Mutating an antibody Fv against a Mesorhizobium DUF982 protein

The target was a DUF982 domain-containing protein from Mesorhizobium.

Target sequence: MNDKMFPRPIRLKFAPERERVVRSAWEGLECLGDWPAGQGRQYRAALRSCRDALDGWTPAEKAMRAMIDAAREARILQ

Starting Fv, numbered sequentially along each chain: VH: QVQLVQSGAEVKKPGSSVKVSCKASGYTFRRLEISWVRQAPGQGLEYLGYILIVVGFTNYNEKFKGRVTITADKSTSTAYMELSSLRSEDTAVYYCARSNYGTPESVGFAVWGQGTMVTVSS VL: DVVMTQSPLSLPVTLGQPASISCRSSQSLPQTLGGSRLNWFQQRPGQSPRRLIYKVSNRSSGVPDRFSGSGSGTDFTLKISRVEAEDVGVYYCMQYDHDPATFGQGTKLEIK

Modelled complex:
Amino acid sequence: MNDKMFPRPIRLKFAPERERVVRSAWEGLECLGDWPAGQGRQYRAALRSCRDALDGWTPAEKAMRAMIDAAREARILQ
Amino acid sequence: QVQLVQSGAEVKKPGSSVKVSCKASGYTFRRLEISWVRQAPGQGLEYLGYILIVVGFTNYNEKFKGRVTITADKSTSTAYMELSSLRSEDTAVYYCARSNYGTPESVGFAVWGQGTMVTVSS
Amino acid sequence: DVVMTQSPLSLPVTLGQPASISCRSSQSLPQTLGGSRLNWFQQRPGQSPRRLIYKVSNRSSGVPDRFSGSGSGTDFTLKISRVEAEDVGVYYCMQYDHDPATFGQGTKLEIK
């Protein structure tokens, strides 16, 4: 699988003792599978953006930005 | 090599439900997207929906108005499509098809199951 | 829904001659890296569909080079440079850029 690396990693804090560093579109999808919030608007945009980046549709930076927005929505962005 | 093997033919009465299985082998199941397509006798192909295995996210064709449910069991590498409130026009061959993420060649229904005939008759 | 319209719906062809199938979408399919989300499938009699072409112009593994795809925007074409007996079947285009994915009506290719 040709993963798509983010321009920079993002750090998510799911709980005080559970942090994840997300470096790629695939890692983004994996984290979205364990997401604490329900299906909000930014969560769905992140799913599409990570999928589009993996398909070669859009740059990985767009997926990174979508993941940041979803993490902010879920209040897990560091 | 990836293979999709579907469950056998079904005969159903109107108003009942059918659940068709699609077992994937030869690839990491969680990296798949499984889509479902049907074909009524003598007709074209009609899309039903998909599931992203890694996330469990599903998306459905609104035409079916919530009659379709797509699920997956990661422990058996099997996806399922259930169609409820069956009527005679649901008589069709039901196919699963898969995409893998991360390569352009693997997208867009790259591999298809053998099909499952579902007959709805009174 | 995006409507995919194929032409012709019936395509009788003499062995060894070229064939061309048109597919038009009711909405533009954006050009992206690697092509638009437009695929072509072949369904031989009694068989499951088989992908021939992905993202407009890329041949799937094992597909003979006599098959080629082209197009952009709303207009797409599948060409067979020299039709062989094994090419008999129904050909479908499909877009998967807009939800839901939709197929053309199919083009039945026959040897005359």

Nothing was measured; all structures and effects on binding were model predictions.

The first mutant, VH F57->P with VH G102->I, left predicted affinity about unchanged. Proline in CDR-H2 gave up the phenylalanine's contact with target L47. In CDR-H3, isoleucine traded glycine's backbone hydrogen bond to target N2 for packing against target W26 and L54, while VH Y101 came off W26. Gains and losses may have cancelled. The starting design remained the baseline.

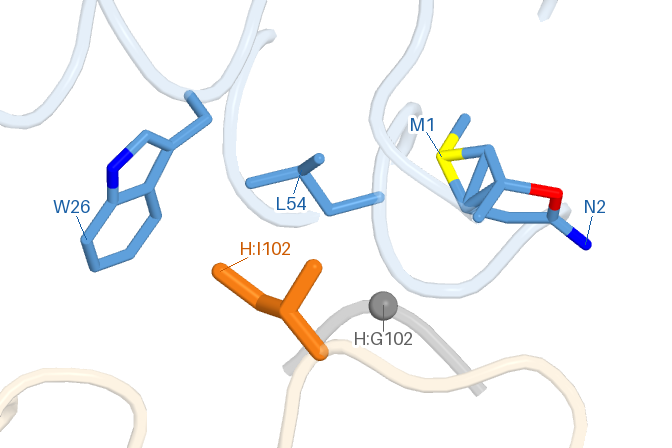
VH G102->I near target N2, W26 and L54, with the old side chain gray, the new one orange and target residues blue. These views use one predicted model apiece and draw its polar contacts as dashes; only those that persist from model to model count as bonds in the text.

With VH V55->A and VL S36->T, predicted affinity increased greatly. The CDR-H2 valine had pressed against target L29, G33 and L47, which alanine only brushed. In CDR-L1, threonine grazed target W57 as serine had, but nearby VL G34 gained a backbone hydrogen bond to target G56. Less bulk against the target helices may have let the Fv settle better, though neither mutation was tested alone. Both entered the baseline.

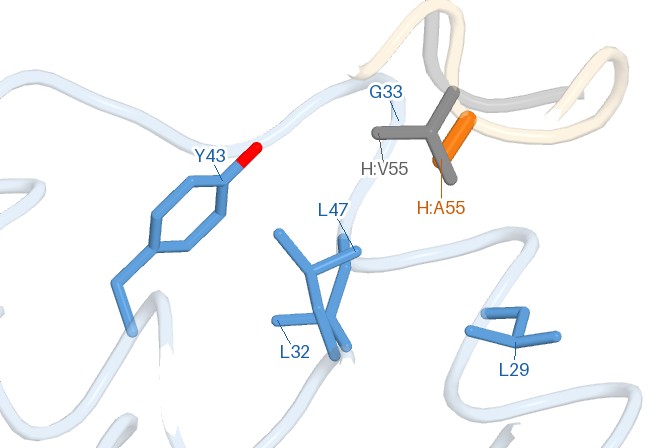
VH V55->A beside target L29, G33 and L47.

VH Y101->I with VL D97->L was computed to be strongly favorable. The CDR-H3 tyrosine had spanned target W26, R51 and L54; isoleucine kept only L54. In CDR-L3, position 97 lost a backbone hydrogen bond to target R48, and VL D99 lost its salt bridge to that arginine. Meanwhile VH L52 reached target L29 and VH V107 reached target D55. A better overall fit was possible, but the contacts did not readily explain so large a gain. Both mutations were carried forward.

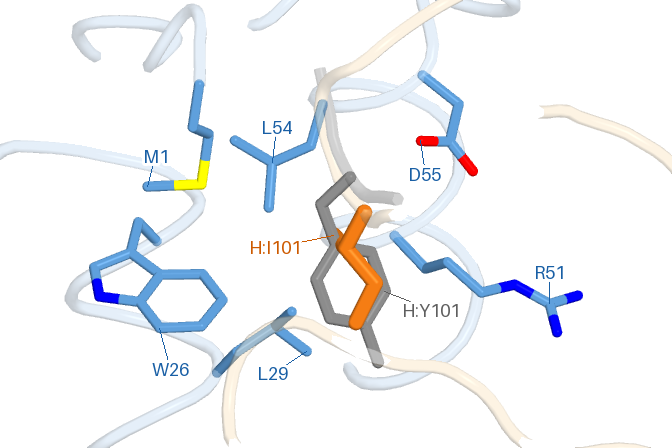
VH Y101->I with target W26, R51 and L54.

The predicted effect of VH V54->K with VL Y96->F was negative. Lysine in CDR-H2 stayed against target W26 and E30 but left L29, and the salt bridge from VH R30 to target E30 disappeared. The CDR-L3 ring still lay against target W57 without its hydroxyl. A long, charged side chain may have suited valine's partly nonpolar site poorly. Neither mutation was kept.

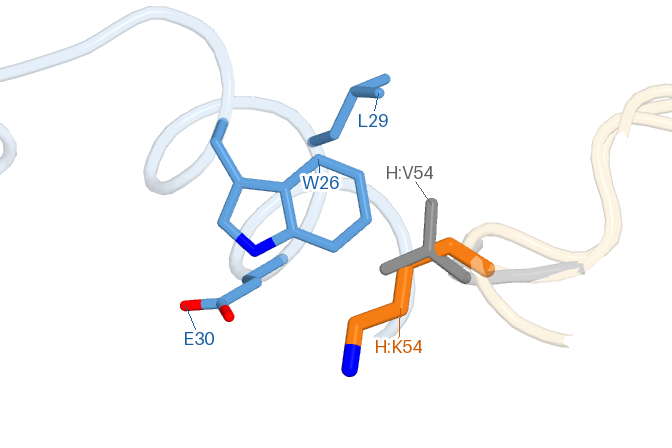
VH V54->K facing target W26, L29 and E30.

VH R31->K with VL G34->A was computed to be neutral, and the baseline stood. Lysine in CDR-H1 retained arginine's contact with target W26 but not M1. Alanine in CDR-L1 replaced the backbone hydrogen bond to target G56 with packing against G56 and W57, perhaps an even exchange, while VL L33 slipped off target T58.

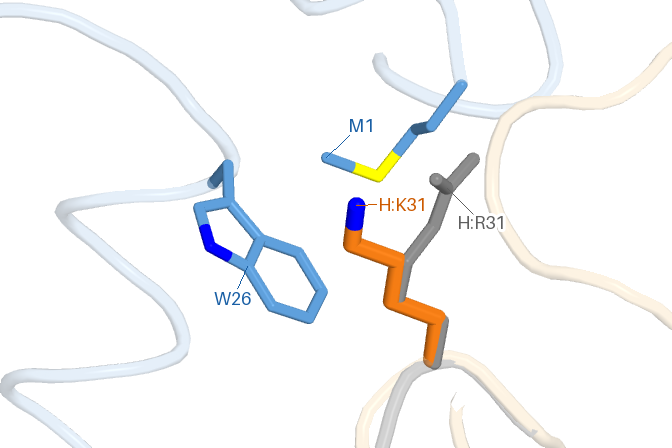
VH R31->K next to target M1 and W26.

Predicted affinity held roughly steady with VH Y50->N and VL D99->Y. The shorter asparagine in CDR-H2 lost tyrosine's hydrogen bond to target R51, and CDR-L3 position 99 lost a marginal contact with target R48. Either these mattered little or new packing compensated, with VH F57 meeting target Y43 and VH I101 meeting target W26. The pair was not adopted.

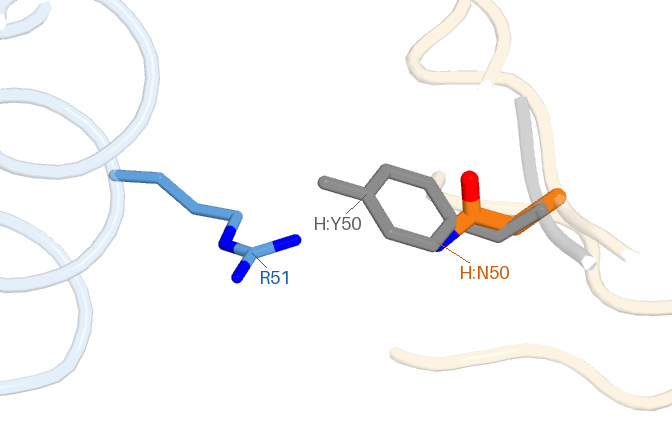
VH Y50->N and target R51.

For VH G102->P with VL G34->S, predicted affinity decreased sharply. Both positions kept their backbone hydrogen bonds, to target N2 and G56 respectively. Proline added packing against target M1 and W26 but, lacking an amide hydrogen, lost glycine's bond to target D55; serine bonded to that residue's backbone. VH V107 left target D55 and W57, and VL K55 also left W57. Replacing the flexible glycines may have displaced neighboring residues. The baseline was unchanged.

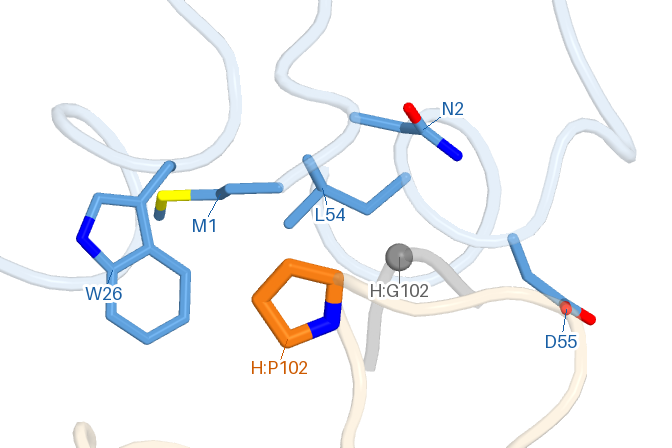
VH G102->P among target M1, N2, W26 and D55.

VH A55->G with VH V107->E had a strongly negative predicted effect. Glycine retained only a faint contact with target G33. Glutamate in CDR-H3 lay against target D55 and W57 as valine had, but put a negative charge beside the aspartate. Repulsion was a plausible cause, as was a looser CDR-H2. Both mutations were dropped.

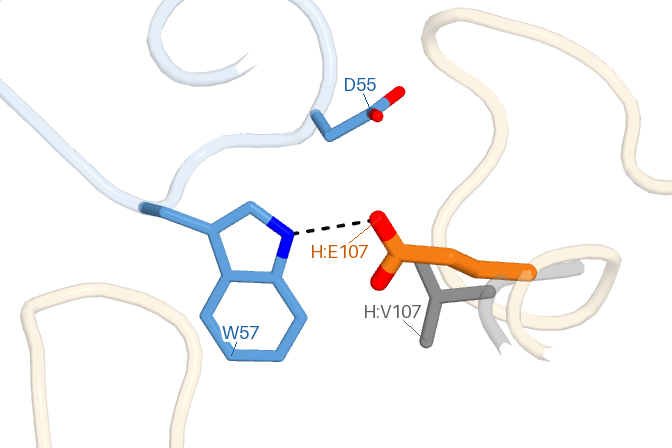
VH V107->E beside target D55 and W57.

The mutant carrying VL T36->N and VL Y96->E was computed to be unfavorable. Position 36 still only skimmed target W57, whereas glutamate lost the tyrosine's packing against it. VH V107 also left that tryptophan, and VH G102 lost its bond to target N2. Removing an aromatic partner of W57 seemed the likelier cause. The baseline was retained.

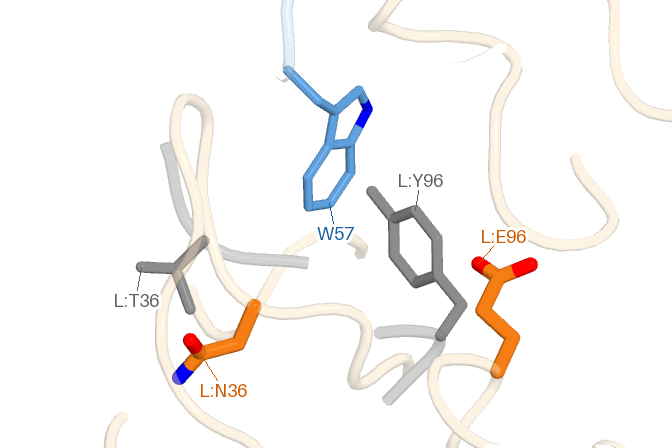
VL T36->N and VL Y96->E around target W57.

VH V54->L with VH I101->A decreased predicted affinity greatly and was set aside. Leucine met target W26, L29 and E30 just as valine had. Alanine, however, barely reached target L54, where isoleucine had rested. Lost hydrophobic contact in CDR-H3 could account for the result, although crowding by leucine was not excluded.

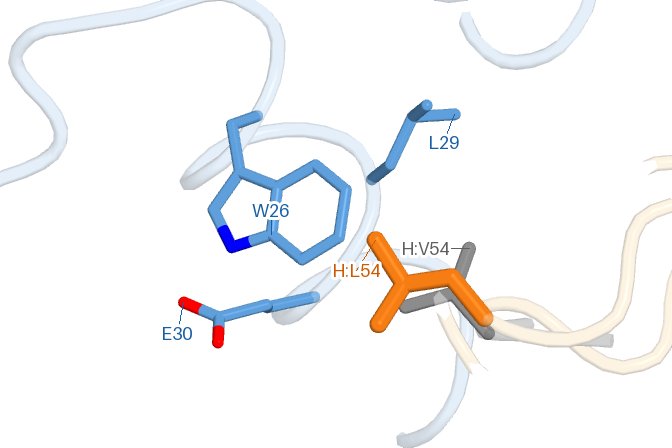
VH V54->L with target W26, L29 and E30.

The predicted effect of VH G102->W with VL Y96->A was strongly negative. Tryptophan spread over target M1, N2, D3 and W26 but lost glycine's hydrogen bonds to target N2 and D55. Alanine could not reach target W57 as tyrosine had. The added surface apparently did not repay these losses, and neither mutation was retained.

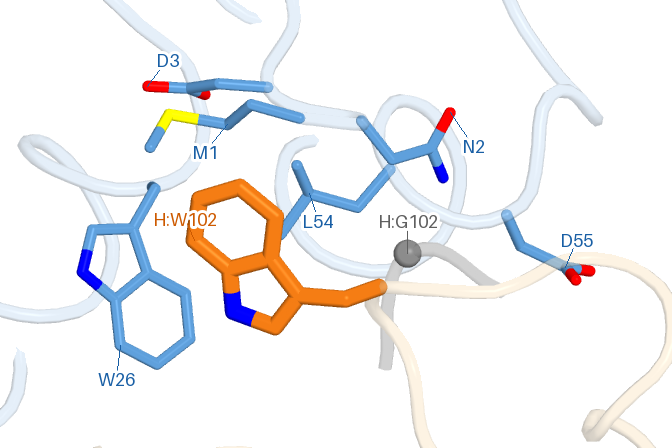
VH G102->W near target M1, N2, D3 and W26.

With VL L33->R and VL R37->Y, both in CDR-L1, predicted affinity decreased. Leucine had lain along the target loop at W57, T58 and P59, whereas arginine only grazed W57, T58 and K62. Tyrosine at VL 37 reached target R48 but left W57, and made a hydrogen bond to target D52 in place of a salt bridge. Weaker loop packing and the lost charge pair could each have contributed. The baseline stayed.

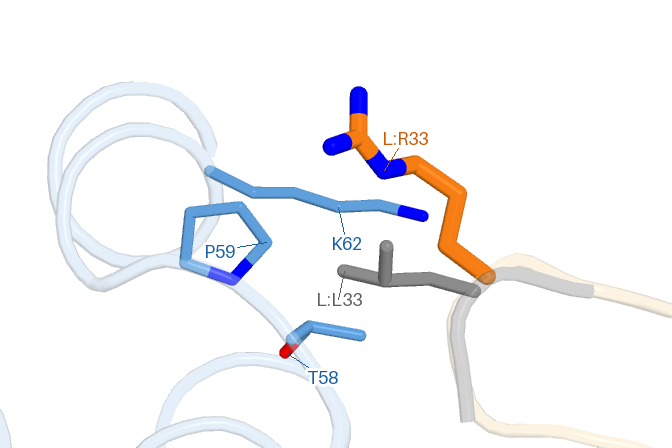
VL L33->R near target T58, P59 and K62, with the old binder laid onto the new pose.

VH F57->Y with VL T36->Y made little difference to predicted affinity. The CDR-H2 ring kept target R44 and L47 and added Y43, while VH L52 left target L29. Even as tyrosine, VL position 36 hardly touched target W57, suggesting a peripheral role. These mutations were not carried forward.

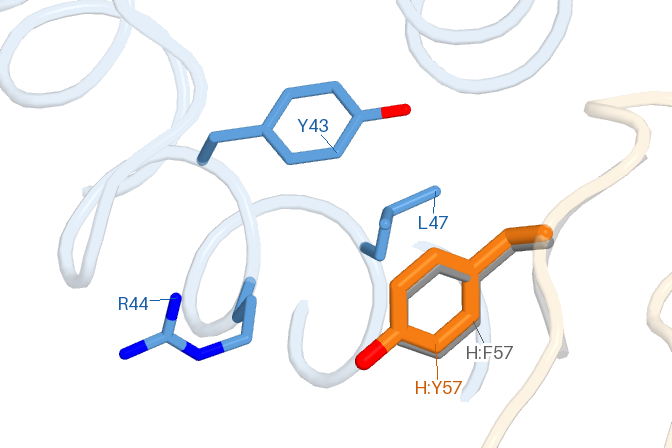
VH F57->Y alongside target Y43, R44 and L47.

VH A55->V with VL R37->Y was computed to be highly unfavorable. The restored valine again pressed on target L29, G33 and L47, and tyrosine again forfeited the salt bridge to target D52. The pose shifted, separating VH V54 from target E30 and breaking the bond from VH G102 to target N2. The decrease exceeded that of the earlier VL R37->Y mutant, hinting that valine added a cost of its own. Both were discarded.

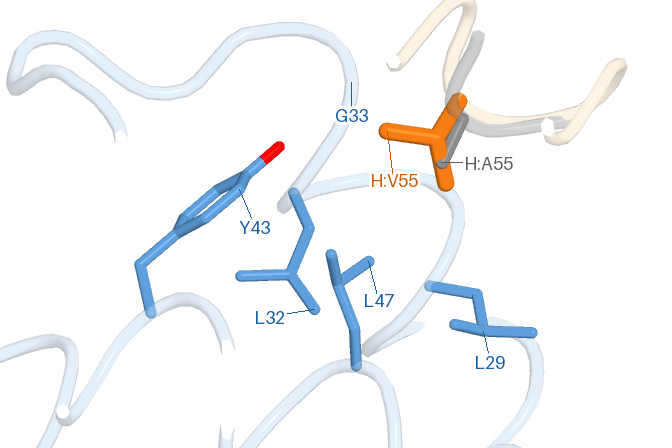
VH A55->V facing target L29, G33 and L47.

For VH G102->F with VL Y96->S, the predicted effect was large and negative. Phenylalanine covered target M1, D3 and W26 and still made a backbone hydrogen bond to N2, but lost the one to D55. Serine made no lasting contact, and VH V107 and VL K55 also came off target W57. Uncovering that tryptophan probably contributed. The baseline held.

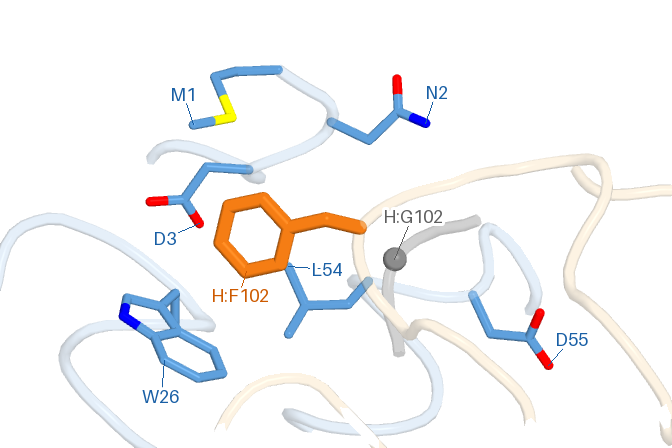
VH G102->F among target M1, N2, D3 and W26.

VH L52->I with VH S106->L increased predicted affinity. In CDR-H2, leucine had leaned on target L29; the beta-branched isoleucine lay against target L47 and R51 instead. VH F57 gained target Y43, although VH V107 lost target W57. CDR-H3 position 106 had no stable target contact before or after, so repacking at position 52 was the simpler explanation, though an indirect loop effect remained possible. This mutant became the baseline.

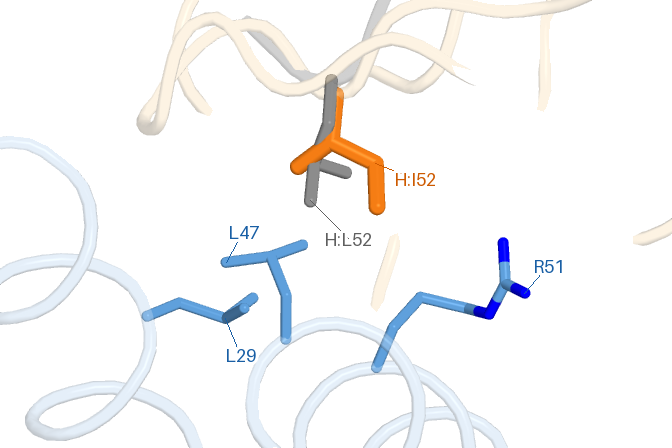
VH L52->I with target L29, L47 and R51.

VH A55->M with VL G34->P was computed to be unfavorable. Methionine pushed against target L32, G33 and L47, while VH I52, V54 and F57 lost target L47, L29 and R44 respectively, as if its bulk had wedged CDR-H2 away. Proline touched target G56 and W57 but lacked glycine's backbone hydrogen bond. Neither was kept.

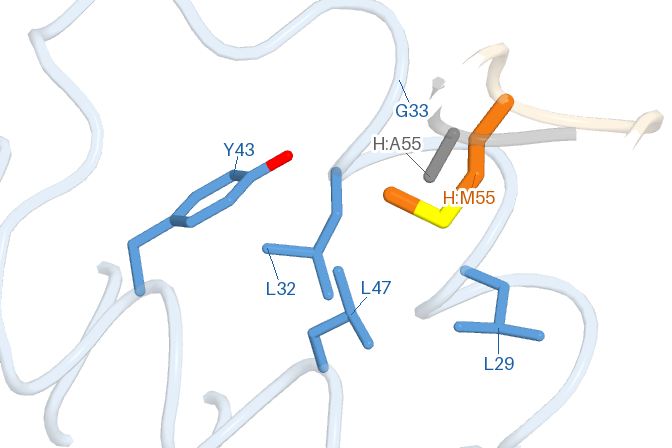
VH A55->M beside target L32, G33 and L47.

The best design therefore carried VH L52->I, V55->A, Y101->I and S106->L, with VL S36->T and D97->L. Its predicted affinity was far above that of the start, and its interface was modelled with confidence.

Final Fv: VH: QVQLVQSGAEVKKPGSSVKVSCKASGYTFRRLEISWVRQAPGQGLEYLGYIIIVAGFTNYNEKFKGRVTITADKSTSTAYMELSSLRSEDTAVYYCARSNIGTPELVGFAVWGQGTMVTVSS VL: DVVMTQSPLSLPVTLGQPASISCRSSQSLPQTLGGTRLNWFQQRPGQSPRRLIYKVSNRSSGVPDRFSGSGSGTDFTLKISRVEAEDVGVYYCMQYLHDPATFGQGTKLEIK

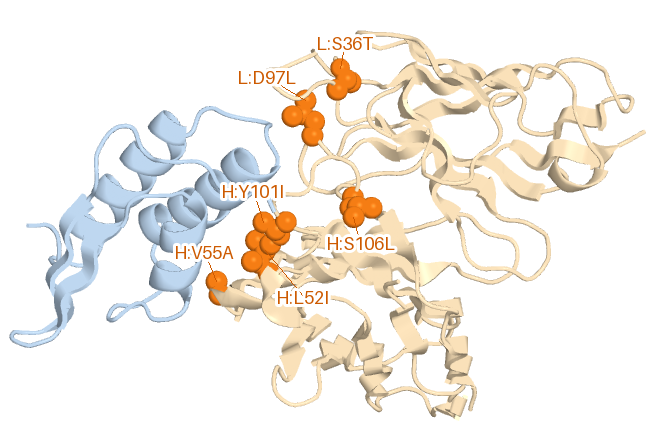
The whole final complex, with the target pale blue, the binder pale orange and side chains that differ from the start as orange spheres.

Against the target helices, the predictions favored closely fitted nonpolar side chains: VH I52 on target L47 and R51, VH V54 on target W26, L29 and E30, an aromatic ring at VH 57 over target Y43, R44 and L47, and VH I101 on target L54. Alanine was preferred at VH 55, facing target G33. Salt bridges joined VH R30, VH E33 and VL R37 to target E30, R51 and D52 respectively.

At the target loops, the predictions favored glycine at VH 102 and VL 34, bonding backbone to backbone with target N2 and G56, and VL R37, K55 and Y96 around target W57. They argued against extra bulk at VH 54 or 55, trimming VH 55 to glycine or VH 101 to alanine, proline or aromatics at VH 102, an acid at VH 107 beside target D55, and replacing VL R37 or Y96. Because mutations always came in pairs, each single-position preference remained an inference.